The target is the ethyl tert-butyl ether degradation protein EthD from Chloroflexota.

Target sequence: MIVVSMFFPNTNQTKFDNIYYRNSHYKIVRNLLDPLGLVEIEMLAGVSDTSPETPPKYHAITNFKFKSIENVHNAFTQTAKTIIIDSQNFTNTKPLFQISEIIV

Starting nanobody (VHH) sequence: QVQLVESGGGLVQAGGSLRLSCAASGYTLDNYIVGWFRQAPGKEREGVAAMIIRDGTALYADSVKGRFTISRDKGKNTVYLQMDSLKPEDTATYYCAADDLNADYRSPRQWGQGTQVTVSS

Folding the sequences together gives this model.
Amino acid sequence: MIVVSMFFPNTNQTKFDNIYYRNSHYKIVRNLLDPLGLVEIEMLAGVSDTSPETPPKYHAITNFKFKSIENVHNAFTQTAKTIIIDSQNFTNTKPLFQISEIIV
Amino acid sequence: QVQLVESGGGLVQAGGSLRLSCAASGYTLDNYIVGWFRQAPGKEREGVAAMIIRDGTALYADSVKGRFTISRDKGKNTVYLQMDSLKPEDTATYYCAADDLNADYRSPRQWGQGTQVTVSS
């Protein structure tokens, strides 16, 4: 099982529309990725650092779960530009990406 | 009441072509993303293609890329799936589904009744 993580950095200049992210962005990414092997999507809102007085390093994290790395490569080749362009509708941040394998 | 109706299915020889239609009534698809899905007997439903209707962005499953083309006619409020170079493994019931991009995240997709595609060898 493969996870693609999309991290939205949190800085003092971050602007982020949580309503658009939860509704419009969610529907766009789910529907684009469903035909491309998406198993599950998880959208996380940042709460804090491990020190509760310290703001979270990421305002939000989106995790996309796929069965295989081949599914991920095909999906990202077709959708990454669209997903990144849509991010401009809800945030001024540049997302960071990582591909990981679930080992437990 | 909003409805999606698929048509254009049928029996075709391997290597042949079919064009499926998904017509919406009761609303316009302008703010929707429309997908084509298929389900063969004993298999899970799988996504085939999707389109963001407003800008025409189209995506395809790897198994159909280069053979299938999704398109739209905004004037007829209809989405099409052109299926070329058909193979027996494309045999399935094909469904269209529409999802309102302006609705709450909990709003379900709207599904058509499905149309059968059978590809003989």
């Amino acid at each position: 099982m493969i996870v693609v993580s999309m991290f939205f950095p949190n800085t003092n200049q971050t602007k982020f529309d949580n309503i658009y992210y939860r509704n419009s962005h969610y529907k766009i990414v789910r529907n684009l990725l469903d035909p491309l092997g998406l198993v599950e999507i998880e959208m996380l809102a940042g709460v804090s650092d491990t020190s509760p007085e310290t703001p979270p390093k990421y305002h939000a994290i989106t995790n996309f779960k796929f069965k295989s790395i081949e599914n991920v490569h095909n999906a990202f080749t077709q959708t990454a530009k669209t997903i990144i362009i849509d991010s401009q509708n809800f945030t001024n941040t540049k997302p960071l990406f990582q591909i990981s394998e679930i080992i437990v | 009441q909003v409805q999606l109706v698929e048509s254009g299915g049928g029996l075709v020889q391997a290597g042949g072509s079919l064009r499926l239609s998904c017509a919406a009534s009761g609303y316009t698809l302008d703010n929707y993303i429309v997908g084509w899905f298929r389900q063969a007997p004993g298999k899970e439903r799988e996504g085939v293609a999707a389109m963001i209707i407003r800008d025409g962005t189209a995506l395809y499953a790897d198994s159909v890329k280069g053979r299938f083309t999704i398109s739209r006619d905004k004037g007829k409020n209809t989405v099409y799936l052109q299926m070329d170079s058909l193979k027996p493994e494309d045999t399935a019931t094909y469904y269209c589904a529409a999802d309102d991009l302006n609705a709450d995240y909990r709003s379900p997709r709207q599904w058509g009744q499905g149309t059968q595609v059978t590809v003989s060898s």

Nothing here is measured in a lab: both the structures and the effects on binding are computed predictions.

## Mutant 1: D104Q

Where does D104Q belong: predicted stronger binder, weaker binder, or no change?

Result: Predicted weaker binder, so the starting design stays. D104, in the binder's CDR3 loop, only grazes the target's N23 and K27. With glutamine there, the binder cannot be placed reliably on the target. The change removes a negative charge and lengthens the side chain, but such faint contacts do not explain the loss.

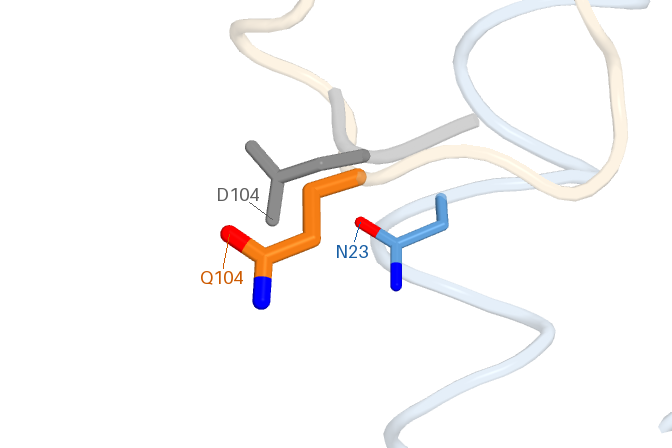
D104Q near target N23, with the old side chain in gray, the new one in orange and the target in blue. Here and below, any dashes link polar atoms that lie close in one sampled model; some don't hold up in repeat predictions, and the text doesn't count them.

## Mutant 2: S107R

Would you keep the S107R mutant or drop it?

Result: Either way; predicted binding hardly shifts, and the change is not carried forward. S107 in CDR3 has a backbone hydrogen bond with the target's K27, whereas arginine only brushes that lysine. This bond appears dispensable, and the longer, positive side chain finds no new partner.

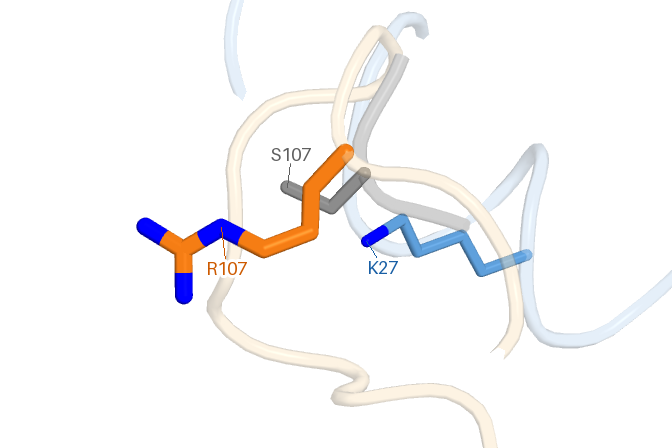
S107R beside target K27.

## Mutant 3: I33V

Would you expect I33V to help this binder engage the target?

Result: Yes, it is predicted to help, and this becomes the best design so far. I33 in CDR1 rests against the target's N31 and L32; valine, one carbon smaller, keeps only N31. Elsewhere, binder D62 gains a hydrogen bond to target N74, and binder A103 and D104 gain backbone hydrogen bonds to target K27 as binder S107 loses its own. The smaller side chain may let the surrounding loops settle more comfortably.

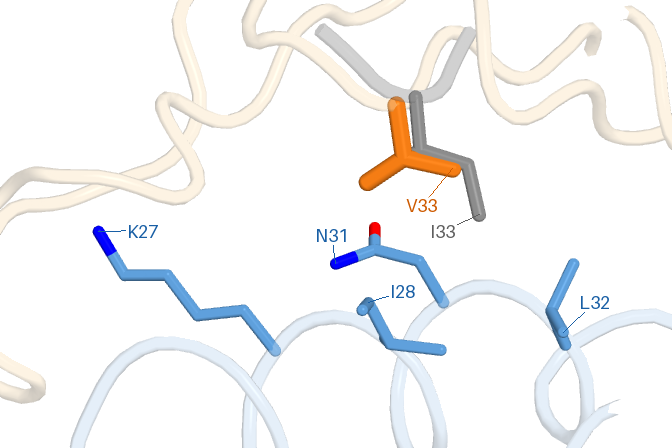
I33V with target K27, I28, N31 and L32.

## Mutant 4: D100L

Consider D100L. Does it raise, lower, or preserve predicted binding?

Result: It lowers predicted binding, so the binder keeps D100. This CDR3 residue has a backbone hydrogen bond with target K27, which leucine scarcely reaches. The bonds just gained by binder D62, A103 and D104 also vanish, while that of S107 returns. Aspartate may support a loop shape that presents backbone oxygens to the target's lysine.

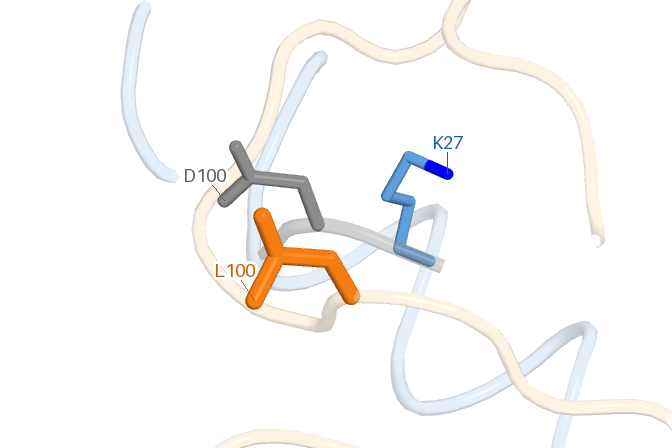
D100L next to target K27.

## Mutant 5: Y105F

Is the target predicted to be bound less tightly after Y105F?

Result: Yes, less tightly in the prediction, and tyrosine stays. Either ring at this CDR3 position lies against the target's R22 and Y26, and a backbone hydrogen bond to target N23 persists. Binder A103, however, loses its backbone bond to target K27. The tyrosine hydroxyl may matter indirectly, since the ring's own contacts do not account for the difference.

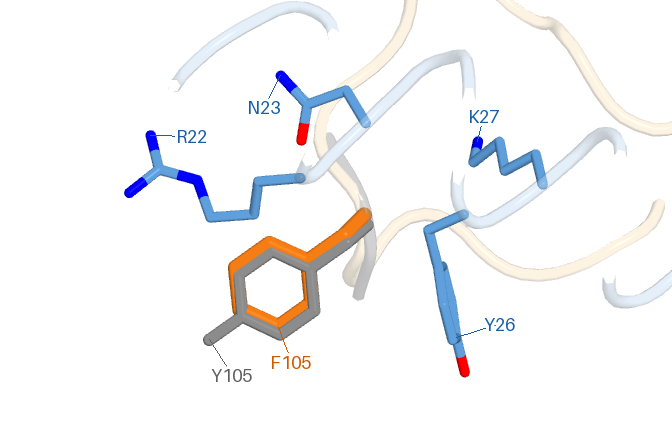
Y105F among target R22, N23, Y26 and K27.

## Mutant 6: D99V

Should D99V be considered a predicted gain-of-binding mutant?

Result: No, it brings a large loss of predicted binding and is dropped. D99 in CDR3 sits against target K27, forms salt bridges with K27 and R30, and hydrogen bonds to N31 on the same helix. With valine, no dependable arrangement of the complex emerges. A hydrophobic side chain can replace neither the charge pairing nor the hydrogen bond, which suggests that this aspartate anchors the loop.

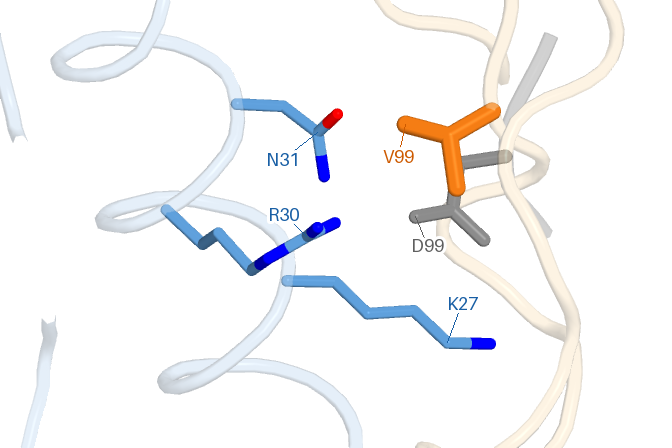
D99V facing target K27, R30 and N31.

## Mutant 7: L59I

Which bin fits the prediction for L59I: stronger binder, weaker binder, or no change?

Result: A stronger predicted binder, so L59I joins I33V in the best design so far. L59 in CDR2 contacts the target's L32, L36, Q78 and T79. Isoleucine trades T79 for the target's P35 and keeps the rest, although binder A103 loses its backbone bond to target K27. Branching closer to the backbone probably suits the shape of this largely hydrophobic patch.

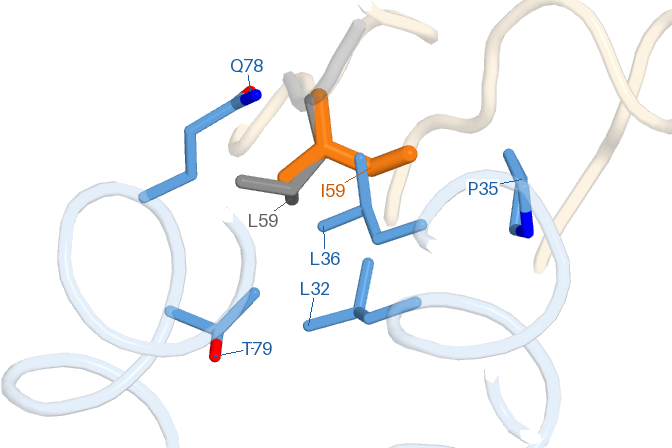
L59I with target L32, P35, L36, Q78 and T79.

## Mutant 8: L101Q

Is L101Q a mutant to keep or to drop?

Result: Either would do; computed binding is about the same, and leucine is retained. L101 in CDR3 leans on target K27 and I28 and has a backbone hydrogen bond to target S24. Glutamine gives up the K27 contact but adds a backbone-to-backbone bond with S24. Binder D100 and D104 lose backbone bonds to K27 while binder S107 gains one, so the gains and losses may cancel.

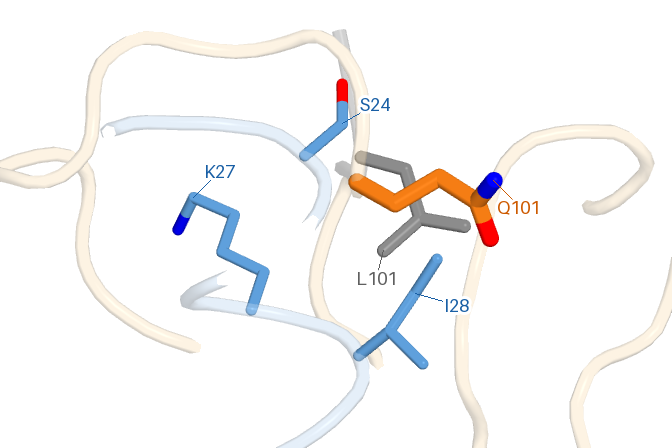
L101Q alongside target S24, K27 and I28.

## Mutant 9: V33L

Would you expect V33L to help the binder engage EthD?

Result: No, it is predicted to hinder engagement greatly, so valine stays. V33 in CDR1 touches target N31; leucine also reaches target L32, but binder D99 no longer rests against N31. Both larger residues tried here contact L32, and both fare worse than valine. Extra bulk may hold neighbouring binder residues away from the helix.

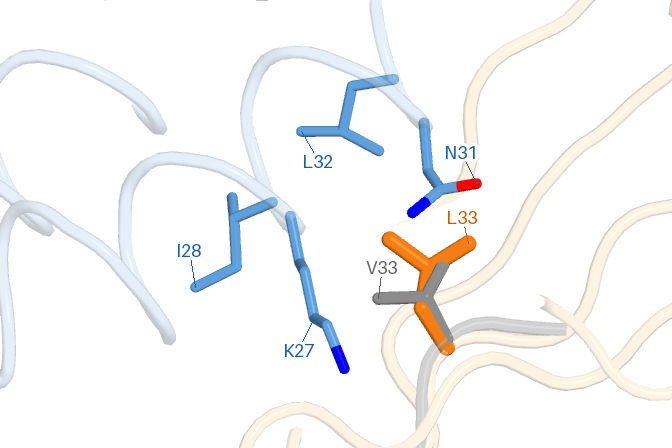
V33L near target K27, I28, N31 and L32.

## Mutant 10: R109T

Does R109T raise, lower, or preserve modelled binding?

Result: It preserves modelled binding and is not adopted. R109 in CDR3 hydrogen bonds to target N31 and forms a salt bridge with target D34, but lies close to the target's positive R30. Threonine makes no lasting contact, and binder D99 loses its packing against N31. Relief from charge repulsion may offset the lost interactions.

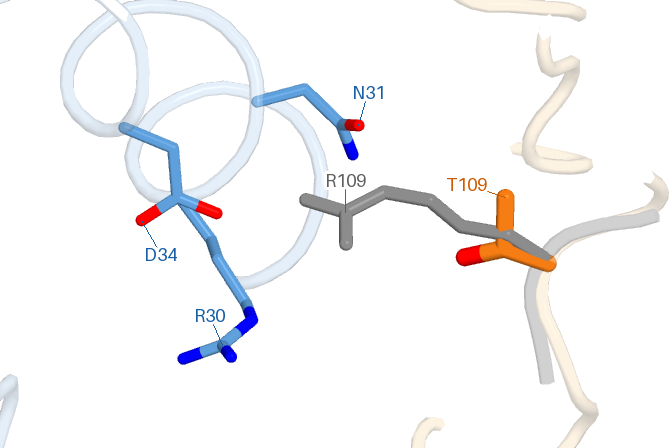
R109T with target R30, N31 and D34.

## Mutant 11: R109K

Is the target expected to be held less tightly after R109K?

Result: No, more tightly by prediction, and R109K joins I33V/L59I in the best design so far. Lysine only skims target N31, giving up arginine's bonds along with its close approach to target R30. Binder R54 gains a salt bridge with target D86, while binder D104 loses its backbone bond to target K27. Threonine also escapes R30, without benefit, so reduced repulsion is unlikely to be the whole reason; the new salt bridge may contribute.

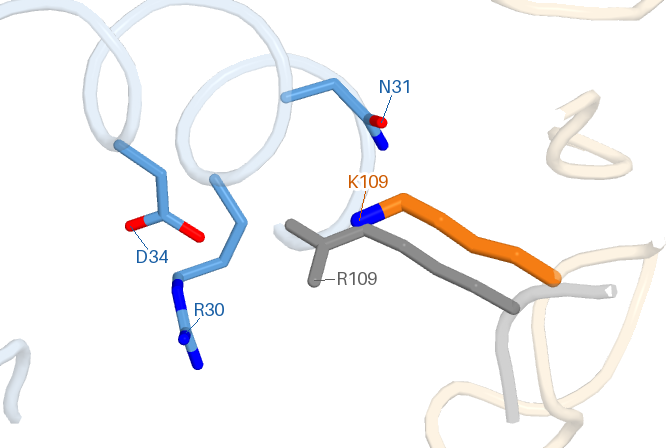
R109K beside target R30, N31 and D34.

## Mutant 12: L101D

Does L101D count as a predicted gain-of-binding mutant?

Result: No, it loses predicted binding and is set aside. Aspartate keeps leucine's backbone bond to target S24 and its contact with target I28, but not the packing against K27. Binder V33 replaces I52 against I28, and binder R54 loses its links to target Y20 and D86. Since glutamine is tolerated here, the trouble may be aspartate's charge or shorter reach rather than polarity itself.

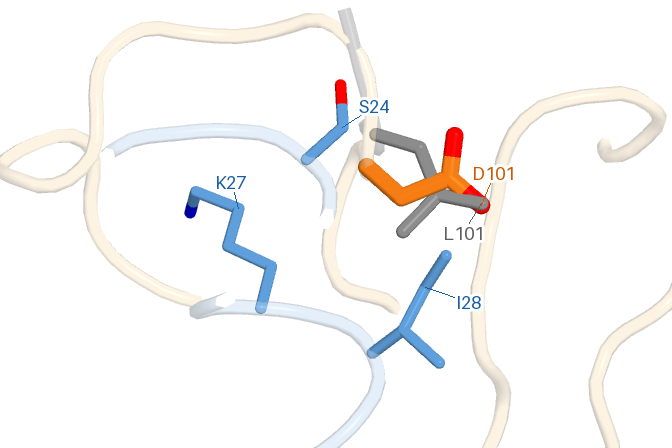
L101D near target S24, K27 and I28.

## Mutant 13: D104S

How would you sort D104S: predicted stronger binder, weaker binder, or no change?

Result: No real change is predicted, and aspartate stays. Serine, like aspartate, makes only glancing contact with target N23 and K27, although binder S107 loses a hydrogen bond to K27. A negative charge seems unnecessary at this CDR3 position, so charge loss alone is unlikely to explain D104Q.

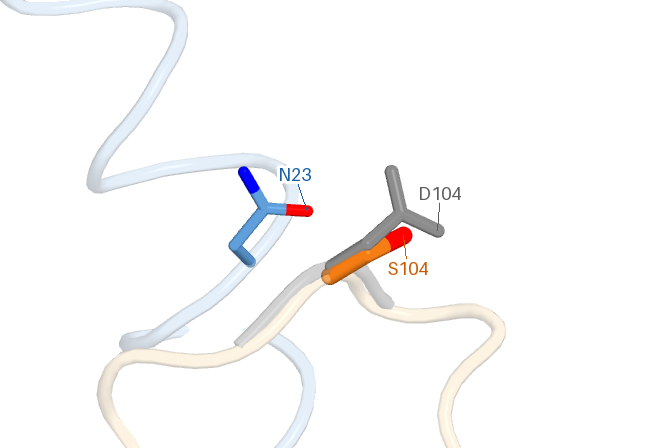
D104S next to target N23.

## Mutant 14: R54E

Would you hold on to R54E or let it go?

Result: Either way; predicted binding stays about level, and arginine remains. R54 in CDR2 hydrogen bonds to target Y20 and pairs with the negative charge of target D86. Glutamate finds no stable partner, and binder I52 loses contact with target I28. That even a charge reversal is tolerated suggests these bonds add little, and casts doubt on the salt bridge as the explanation for R109K.

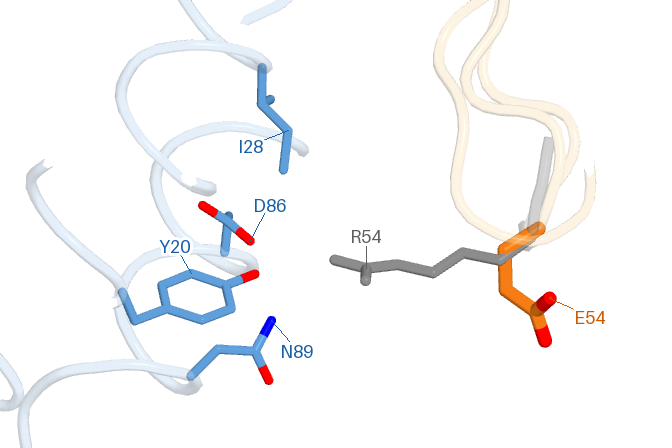
R54E with target Y20, I28, D86 and N89.

## Mutant 15: I52F

Do you expect I52F to help the nanobody engage its target?

Result: No, it is predicted to hinder engagement severely, and it is dropped. I52 in CDR2 nestles against the target's hydrophobic I28 and L32. Phenylalanine keeps I28 but meets target T82 instead of L32, and binder R54 loses its salt bridge with target D86. The rigid ring is probably too bulky for the space that isoleucine fills.

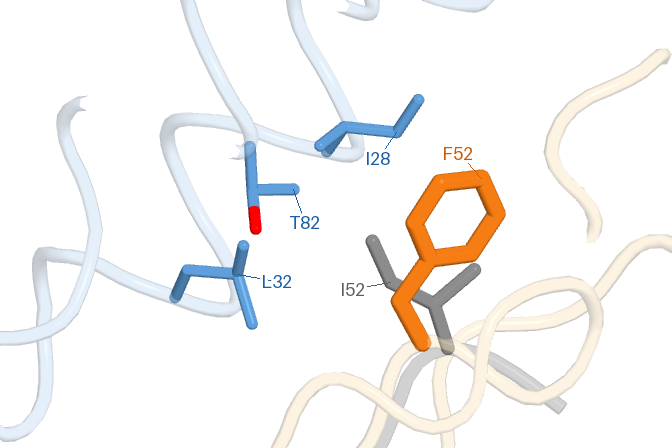
I52F among target I28, L32 and T82.

## Mutant 16: A103G

Take A103G. Is computed binding raised, lowered, or preserved?

Result: Computed binding is preserved, and alanine stays. Both residues at this CDR3 position sit at the fringe of target N23 and K27, and no other contacts shift. The alanine methyl group appears to contribute little.

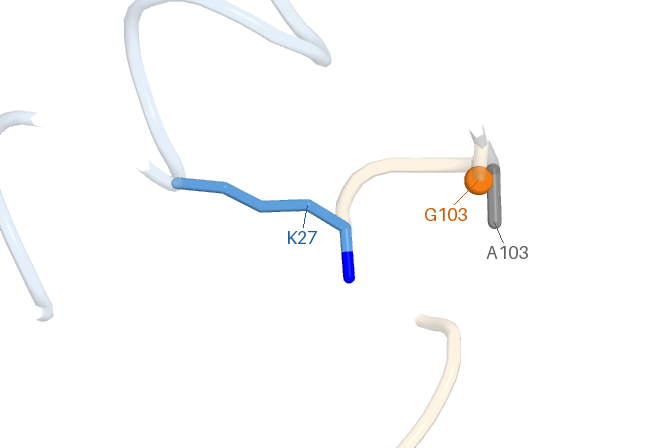
A103G beside target K27.

## Mutant 17: A58N

Will the predicted hold on the target be looser after A58N?

Result: No, it is predicted to be about equally tight, so the change is not taken up. A58 in CDR2 has no consistent contact with the target, and asparagine makes only a marginal one with target Q78. Unlike its neighbour I59, this binder residue seems to lie outside the working interface.

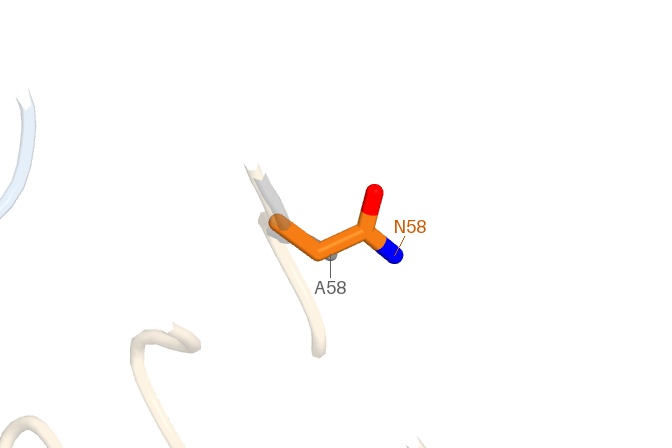
A58N, with no target residue close enough to be drawn.

## Mutant 18: D104E

Should D104E be classed as a predicted gain-of-binding mutant?

Result: No, its predicted effect is neutral, and aspartate remains. Glutamate keeps the charge and adds length, yet makes the same faint contact with target N23 and K27. With serine and glutamate both tolerated in this part of CDR3, the setback with glutamine remains unexplained.

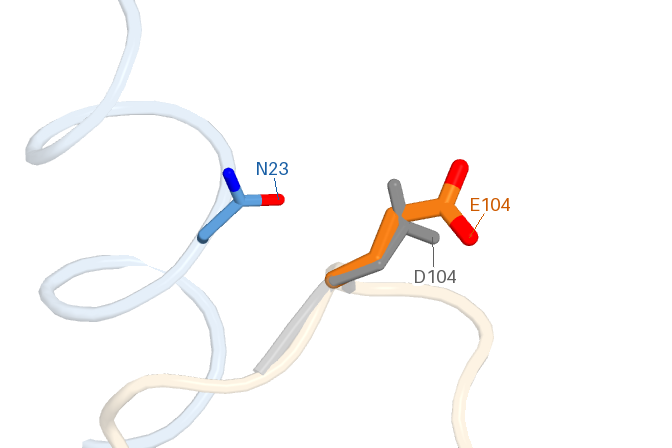
D104E near target N23.

## What does this target want from a binder?

The best design overall carries I33V/L59I/R109K. It is predicted to bind far better than the starting nanobody, with a confidently modelled interface.

Final sequence: QVQLVESGGGLVQAGGSLRLSCAASGYTLDNYVVGWFRQAPGKEREGVAAMIIRDGTAIYADSVKGRFTISRDKGKNTVYLQMDSLKPEDTATYYCAADDLNADYRSPKQWGQGTQVTVSS

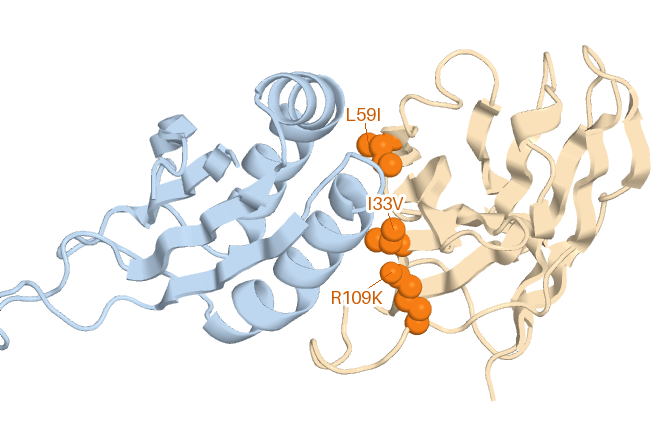
The whole final complex, with the target in pale blue, the binder in pale orange and the I33V/L59I/R109K side chains as orange spheres.

The predictions favor a binder that matches both the polar and the hydrophobic parts of the target helix bearing K27, I28, N31 and L32. In CDR3, that means aspartate at 99 to pair with target K27 and N31, aspartate at 100, and tyrosine at 105 against target R22 and Y26. Binder position 101 accepts leucine or glutamine against target I28. At binder position 109, lysine is favored over arginine and threonine, for reasons the contacts leave open.

For packing, the predictions favor compact, beta-branched side chains on the binder: valine at 33 against target N31, isoleucine at 52 against target I28 and L32, and isoleucine at 59 against target L32, P35, L36 and Q78. Binder positions 54, 58, 103 and 107 tolerate the changes tried, and 104 accepts serine or glutamate.

Above all, the predictions argue against adding bulk, as with leucine at 33 or phenylalanine at 52, and against trading the aspartate at 99 for hydrophobic valine. Leucine at 100, aspartate at 101, glutamine at 104 and phenylalanine at 105 carry smaller but clear predicted costs.